Client: The target is the L1 transposable element RRM domain-containing protein from Pleurodeles waltl.

Target sequence: MITTDINIMKDDQAKLSDRLKQTESTVADILLTHNDNKNGIAKLQQQTEALQERIEDAEGRLRRNNIRIIGLPEGKEGKDPTRYIETWLQSIAKDKLSIHFVVEREHRIPGRKPIPGAPARPVRARILNYRDRDVTLQVA

Starting binder: SNYRAYEFEGFFFFQGENGVVLFVPPGAEEDEEEDEEEANELVIVAQPVPGAANLSPAEFRAEFYRLLAIYRADRRARRAAR

Predicted complex (target, then binder):
């Protein structure tokens, strides 16, 4: 009777010991995976910050920079120069340019009106407020 | 299939159906004579080109250099007026 009970207890202790070892191994694997995930998240956060900084730099350049336009025919800006410039650029670039210009002001560079056939005077335009998705140029 | 885009040393060049466009971002062709206005200015050169969608590779390259020459001529005239 007592010997049988001792043997049952020894078997149960061995099973518990095996379960504990297995649990410890599982916990070790979880900790390694957790650490890998933590490092991966940190890398992704760093990449996101770098991309955000590039976007902010590009947006800042466009908000502060004037635009000089060469090739715009004389007199074509009409009553709504902002819309004309945007439409003209779109007609040449065909959706490859996903930038919307909010033109604060535009004018021809000072000078005599050119004789017919002579090059048009450059146009200076100032961007007022610009929010852009990244411009993607694809080479065919 | 009728569009081509080309990036070279910071310049962006598009060939569309009816024309060609060169974008010169600030600082793309920086030199010692560049002033503060030039350093902060985006220059766009656009030219209508009939049949632009059908340019051969050699004609495409020629259009790029033609627009580049227009840009550089404008820059020279601008600096001469200083």
């Amino acid at each position: 009777m007592i010997t049988t009970d001792i043997n049952i207890m020894k078997d149960d202790q061995a099973k518990l010991s095996d379960r504990l070892k297995q649990t410890e191994s599982t916990v070790a694997d979880i900790l390694l995976t957790h650490n890998d995930n933590k490092n991966g998240i940190a890398k992704l956060q760093q990449q996101t910050e770098a991309l955000q900084e590039r976007i902010e730099d590009a947006e800042g350049r466009l908000r502060r920079n004037n635009i000089r336009i060469i090739g715009l025919p004389e007199g074509k800006e009409g009553k709504d120069p902002t819309r004309y410039i945007e439409t003209w650029l779109q007609s040449i670039a065909k959706d490859k340019l996903s930038i919307h210009f909010v033109v604060e002001r535009e004018h021809r560079i000072p000078g005599r009106k050119p004789i017919p056939g002579a090059p048009a005077r450059p146009v200076r335009a100032r961007i007022l407020n610009y929010r852009d998705r990244d411009v993607t140029l694809q080479v065919a | 299939s009728n569009y081509r885009a080309y990036e070279f040393e910071g310049f962006f060049f598009f060939q569309g159906e009816n024309g060609v466009v060169l974008f010169v971002p600030p600082g793309a062709e920086e030199d010692e004579e560049e002033d503060e206005e030039e350093a902060n200015e985006l220059v766009i050169v656009a030219q209508p080109v009939p049949g632009a969608a059908n340019l051969s590779p050699a004609e495409f390259r020629a259009e790029f250099y033609r627009l580049l020459a227009i840009y550089r001529a404008d820059r020279r005239a601008r600096r001469a007026a200083r």

Consultant: No binder here has been made or tested, so all structures and binding effects are predictions.

Client: Would the binder bind better or worse after D74Y?

Consultant: Worse, by prediction. Asp74, in the binder's second helix, forms a salt bridge with target Arg68 and touches target Ile70. With tyrosine, no reliable binding arrangement emerges, so a rigid ring may fit poorly here. The starting design remains our template, the best so far.

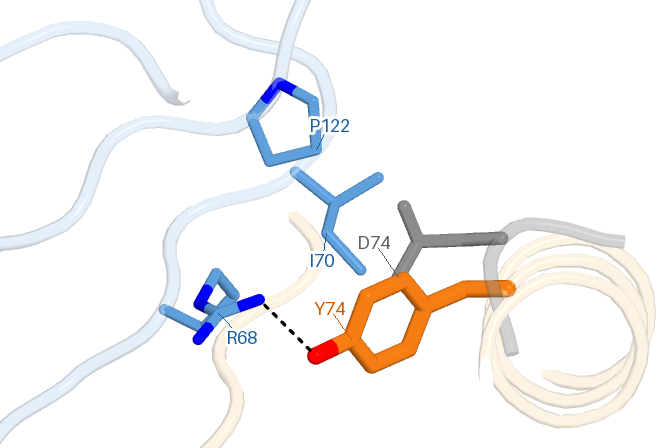
D74Y near target Arg68, Ile70 and Pro122, with the old side chain gray, the new one orange and target residues blue. In every panel, a dashed line is a polar contact in that particular model; the text goes by what most predictions agree on, which may be fewer bonds.

Client: Does G16M+E17F+N40V make the binder stick better?

Consultant: No, predicted binding is far worse. In the template, loop residues Gly16 and Glu17 graze target Ile92 and pair with target Lys94, respectively, while helical Asn40 brushes target Asn65 and Asn66. The more hydrophobic variant has no dependable placement, and no single edit can be blamed.

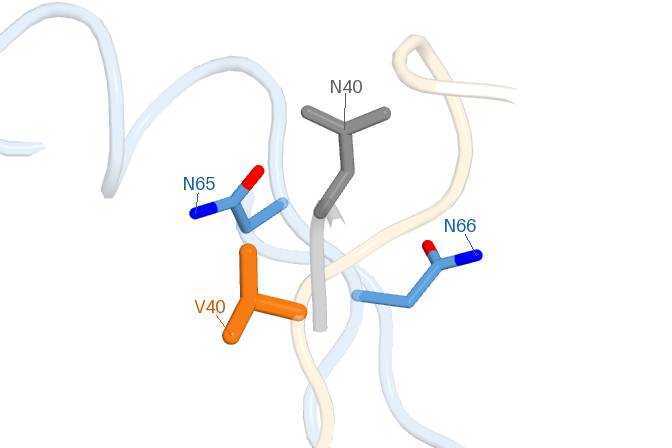
N40V near target Asn65 and Asn66, overlaid on the template's pose.

Client: What happens to binding with I44K?

Consultant: It likely drops sharply. Ile44, on the binder's fourth strand, makes backbone hydrogen bonds with target Arg68 and Ile70 and nestles against target Leu89 and Phe101. Lysine leaves the docking uncertain, plausibly because burying a charge among hydrophobic residues is costly.

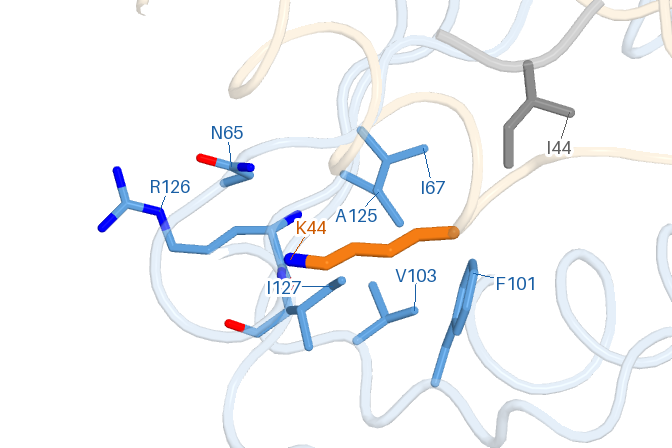
I44K near target Ile67 and Phe101, overlaid on the template's pose.

Client: True or false: F14M would boost affinity.

Consultant: False; predicted affinity stays level. On the binder's second strand, Phe14 touches target Leu137, whereas methionine touches target Lys96. Another sizable nonpolar residue seems acceptable, but the template is unchanged.

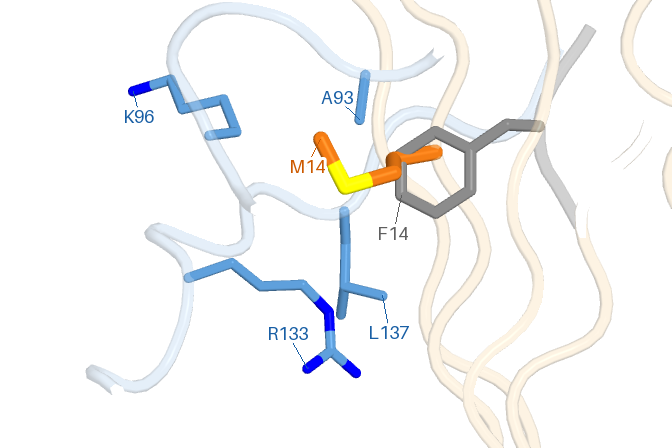
F14M near target Lys96 and Leu137.

Client: Does binding survive V45A intact?

Consultant: Yes, it is predicted to hold. Val45, on the binder's fourth strand, rests on target Ile70, which alanine hardly reaches as the binder shifts. That contact appears dispensable. The template keeps valine.

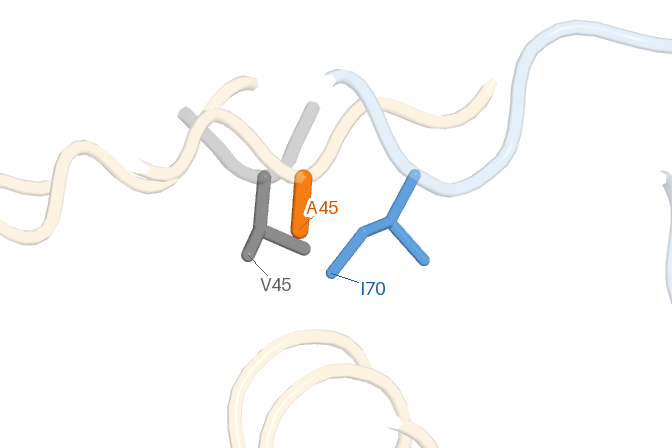
V45A beside target Ile70.

Client: Is binding better or worse after V21W?

Consultant: Neither; it should be similar. Val21, on the binder's third strand, touches target Ile92, and tryptophan also reaches target Trp88. But the binder moves, breaking its Glu17 salt bridge with target Lys94, so gains and losses may cancel. Valine stays.

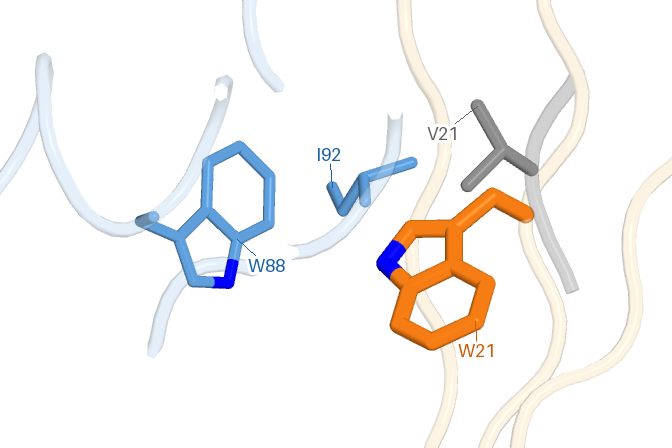
V21W near target Trp88 and Ile92.

Client: Does F23Y help the binder stick?

Consultant: No, modelled binding stays roughly where it was. Phe23, also on the third strand, has no consistent partner. Tyrosine reaches target Leu97, but binder Val21 loses target Ile92, apparently an even trade. The edit is left out.

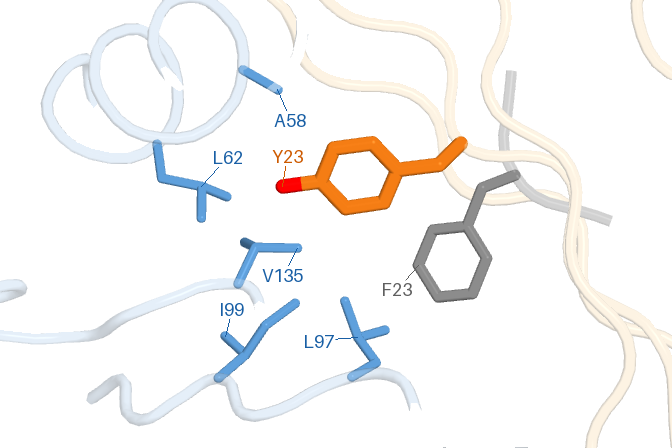
F23Y near target Leu62 and Leu97.

Client: What happens to binding in the G16K variant?

Consultant: It likely falls steeply. The binder's Gly16 only skims target Ile92, yet lysine leaves no convincing bound arrangement. Both variants replacing this glycine fare badly, so the loop may need its small size or backbone freedom.

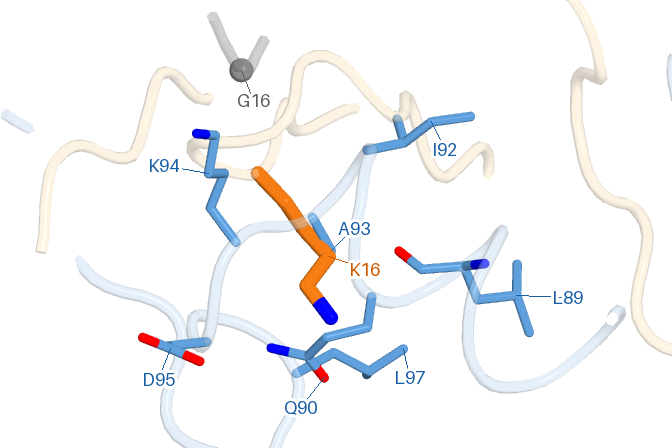
G16K near target Ile92 and Lys94, overlaid on the template's pose.

Client: True or false: L42I would raise affinity.

Consultant: True, predicted affinity goes up. Leu42, on the binder's fourth strand, hydrogen-bonds through its backbone to target Asn66 and Arg68 and touches target Ile67. Isoleucine keeps these and adds target Leu62. The binder resettles, losing its salt bridge to target Lys94 but bringing its Tyr3 and Phe14 onto target Ile92, and its Ile44 onto target Trp88. Better hydrophobic packing may explain the gain. This becomes the template.

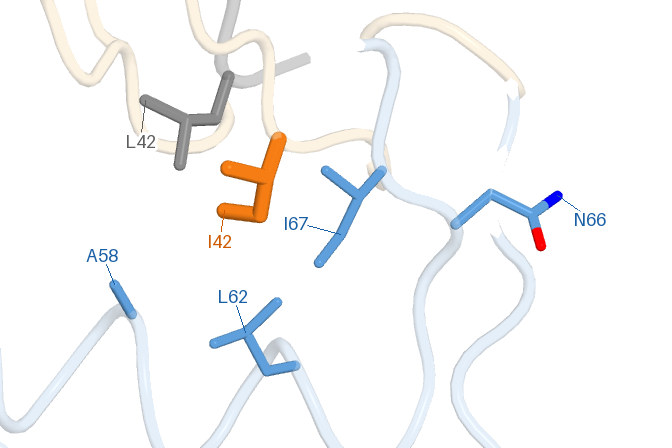
L42I near target Leu62, Asn66 and Ile67.

Client: Does binding survive D74R intact?

Consultant: Yes, and it is predicted to improve. Arginine gives up the aspartate's salt bridge with target Arg68 but still touches target Ile70. The binder shifts, and its Glu41 pairs with that same target arginine, perhaps compensating for the loss. D74R joins the template.

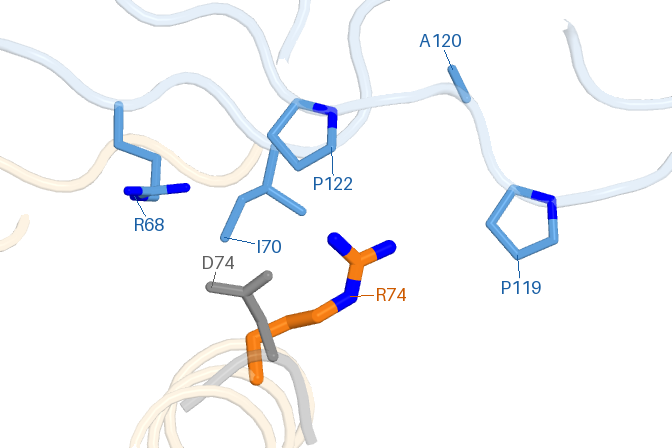
D74R near target Arg68, Ile70 and Ala120.

Client: Would binding be better or worse after E41F?

Consultant: Much worse, the predictions say. Glu41, in the loop before the binder's fourth strand, touches target Asn66 and pairs with target Arg68. Phenylalanine touches both, plus target Ile67 and Arg124, and binder Glu38 takes up the salt bridge as the pose changes. Broader contact seems a poor substitute for a well-placed negative charge.

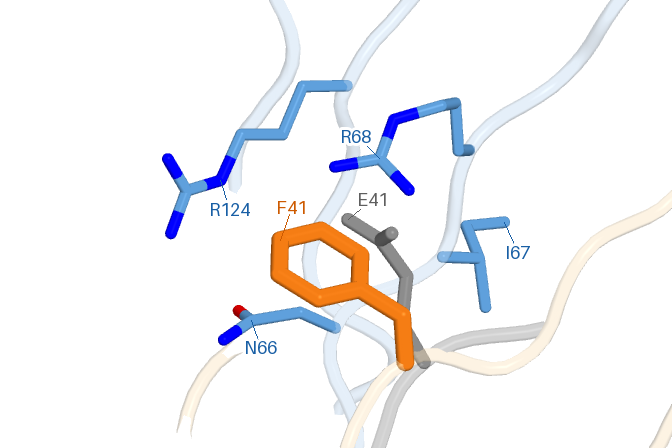
E41F near target Asn66, Ile67, Arg68 and Arg124.

Client: Does I44Y tighten the binder's grip?

Consultant: No, predicted binding is far weaker. Binder Ile44 now lies against target Ile67, Ile69 and Trp88. Tyrosine keeps these and the backbone bonds, and adds target Leu89, so the contacts don't explain the drop. Like lysine, it may bring a polar group into a pocket that prefers hydrocarbon.

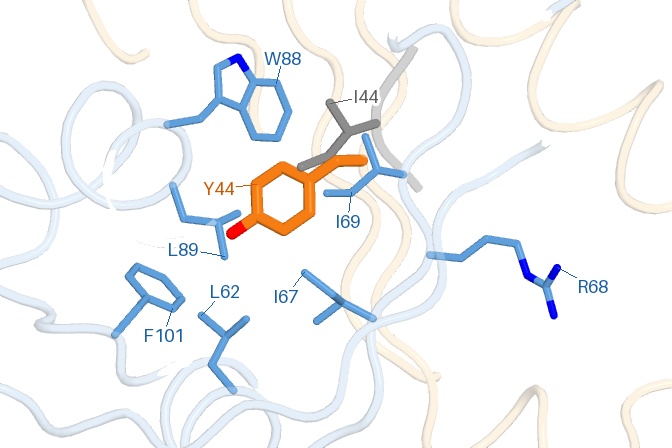
I44Y among target Ile67, Ile69, Trp88 and Leu89.

Client: What does F14Y do to binding?

Consultant: It likely drops a long way. Binder Phe14 now sits against target Ile92 and Leu97. Tyrosine keeps the leucine but trades the isoleucine for target Lys96, and the displaced binder also loses its Tyr3 contact with target Ile92. The hydroxyl probably suits this hydrophobic patch poorly.

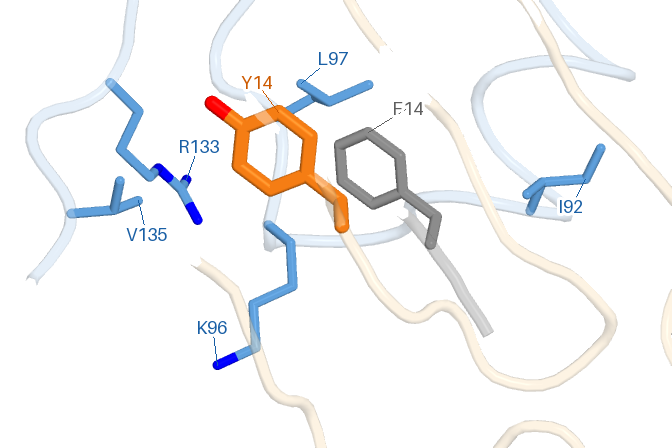
F14Y near target Ile92, Lys96 and Leu97.

Client: True or false: G19E+I42L+A46M would boost affinity.

Consultant: True, computed affinity rises. Where the binder's third strand had Gly19 with no regular partner, glutamate hydrogen-bonds to target Trp88. On the fourth strand, restoring Leu42 swaps target Asn65 for Arg64 while keeping Ile67. Met46 retains the alanine's backbone bond to target Ile70 and contact with target Trp88, and extends to target Gly71 and Leu72. Fuller coverage around the tryptophan may help, though the edits cannot be credited separately. All three enter the template.

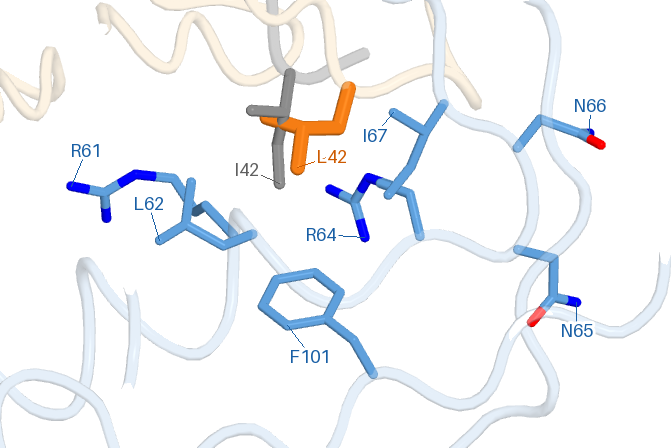
I42L near target Arg64, Asn65 and Ile67.

Client: Does binding survive G10Y+N40E+V43L intact?

Consultant: No, it is predicted to weaken. At binder loop position 10, tyrosine only grazes target Arg61, as glycine did. Glu40 turns a faint contact with target Arg64 into a salt bridge, and Leu43 adds target Arg68 to the valine's contact with Ile70. However, binder Phe12 and Phe23 lose target Ala58 and Leu62, respectively, and binder Glu37 loses target Arg68. Those losses may dominate, but the responsible edit is unclear.

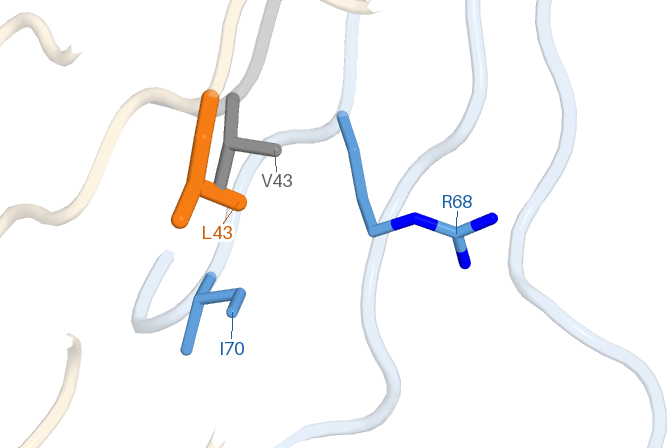
V43L beside target Arg68 and Ile70.

Client: Is the binder better or worse with F14Q?

Consultant: Worse, as modelled. Glutamine replaces the ring's packing against target Ile92 and Leu97 with a hydrogen bond to the former's backbone. Binder Tyr3 and Ala5 also lose target Lys96. Alongside the methionine and tyrosine results, this suggests position 14 prefers a nonpolar side chain.

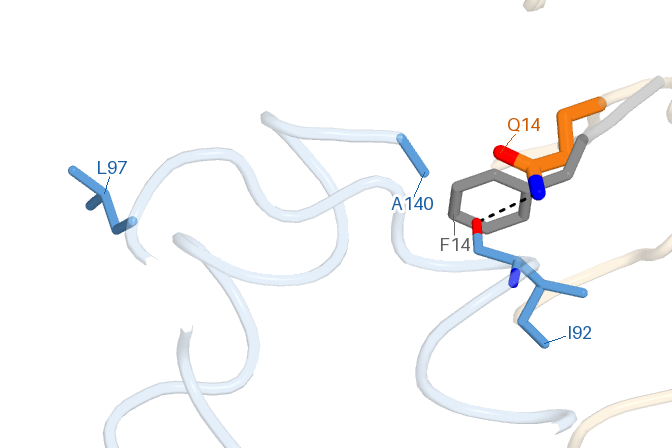
F14Q near target Ile92 and Leu97.

Client: Does R74E make the binder stick better?

Consultant: No, binding is expected to stay about the same. Binder Arg74 touches target Ile70 and hydrogen-bonds to the backbone of target Ala120. Glutamate keeps the first contact and exchanges the second for a salt bridge with target Arg68. Given the aspartate and tyrosine results, length and flexibility may matter more than the sign of the charge. Arginine stays.

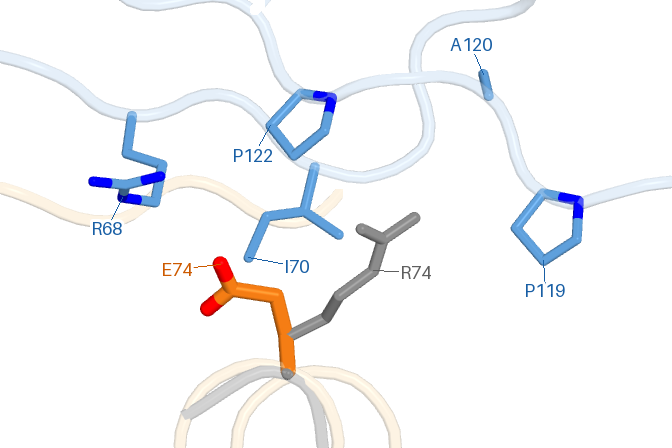
R74E near target Arg68, Ile70 and Ala120.

Client: What happens to binding with R78K?

Consultant: It likely stays put. Arg78, in the binder's second helix, lies near the like charge of target Arg68, while lysine makes no lasting contact. Any repulsion relieved seems minor, or is offset by binder Val43 and Ile44 losing target Ile70 and Trp88 packing, respectively. The template stands.

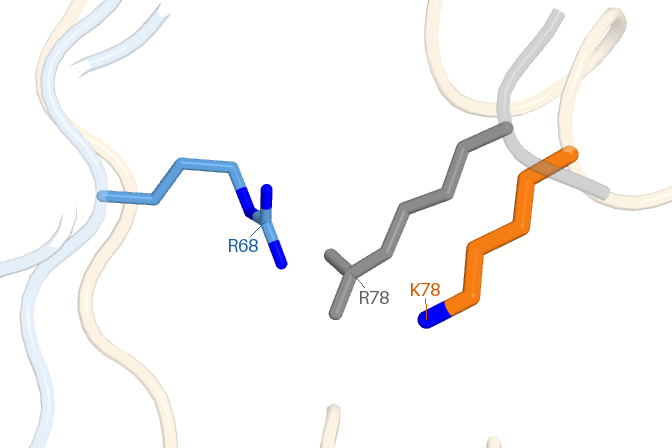
R78K beside target Arg68.

Client: Which design comes out best?

Consultant: The one carrying G19E+A46M+D74R, with position 42 back at leucine. It is predicted to bind far better than the start, with a confidently modelled interface.

Final binder: SNYRAYEFEGFFFFQGENEVVLFVPPGAEEDEEEDEEEANELVIVMQPVPGAANLSPAEFRAEFYRLLAIYRARRRARRAAR

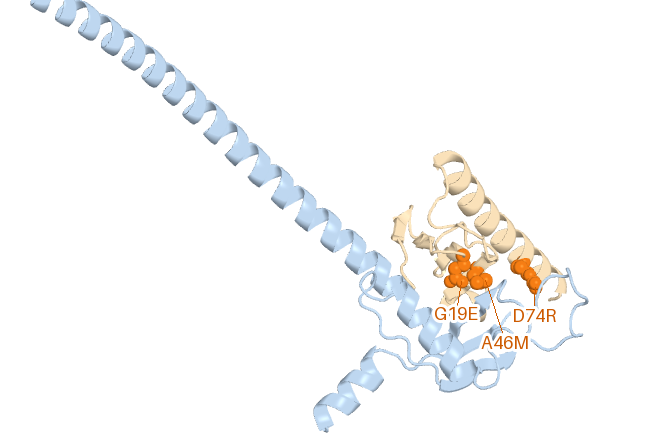
The final complex, with the target pale blue, the binder pale orange and side chains that differ from the start as orange spheres.

Client: So what does this target want from a binder?

Consultant: The predictions favor a strand whose backbone, at binder positions 42, 44 and 46, pairs with target Asn66, Arg68 and Ile70. Leucine or isoleucine suits 42, and isoleucine suits 44. Nonpolar side chains, including binder Phe12, Phe14, Val21 and Phe23, cover the patch formed by target Leu62, Trp88, Ile92 and Leu97. Binder Glu19 and Met46 both meet the tryptophan, though their benefit is seen only in a combined edit.

Near target Arg68 and Arg124, the predictions favor acidic partners in binder Glu37 and especially Glu41, plus a long, flexible residue of either charge at 74. Binder positions 21, 23, 45 and 78 tolerate the substitutions tried. The predictions argue against replacing binder Gly16, against lysine or tyrosine at 44, polar groups at 14, phenylalanine at 41 and tyrosine at 74. Extra contacts alone do not ensure better predicted binding when a side chain's chemistry mismatches its surroundings.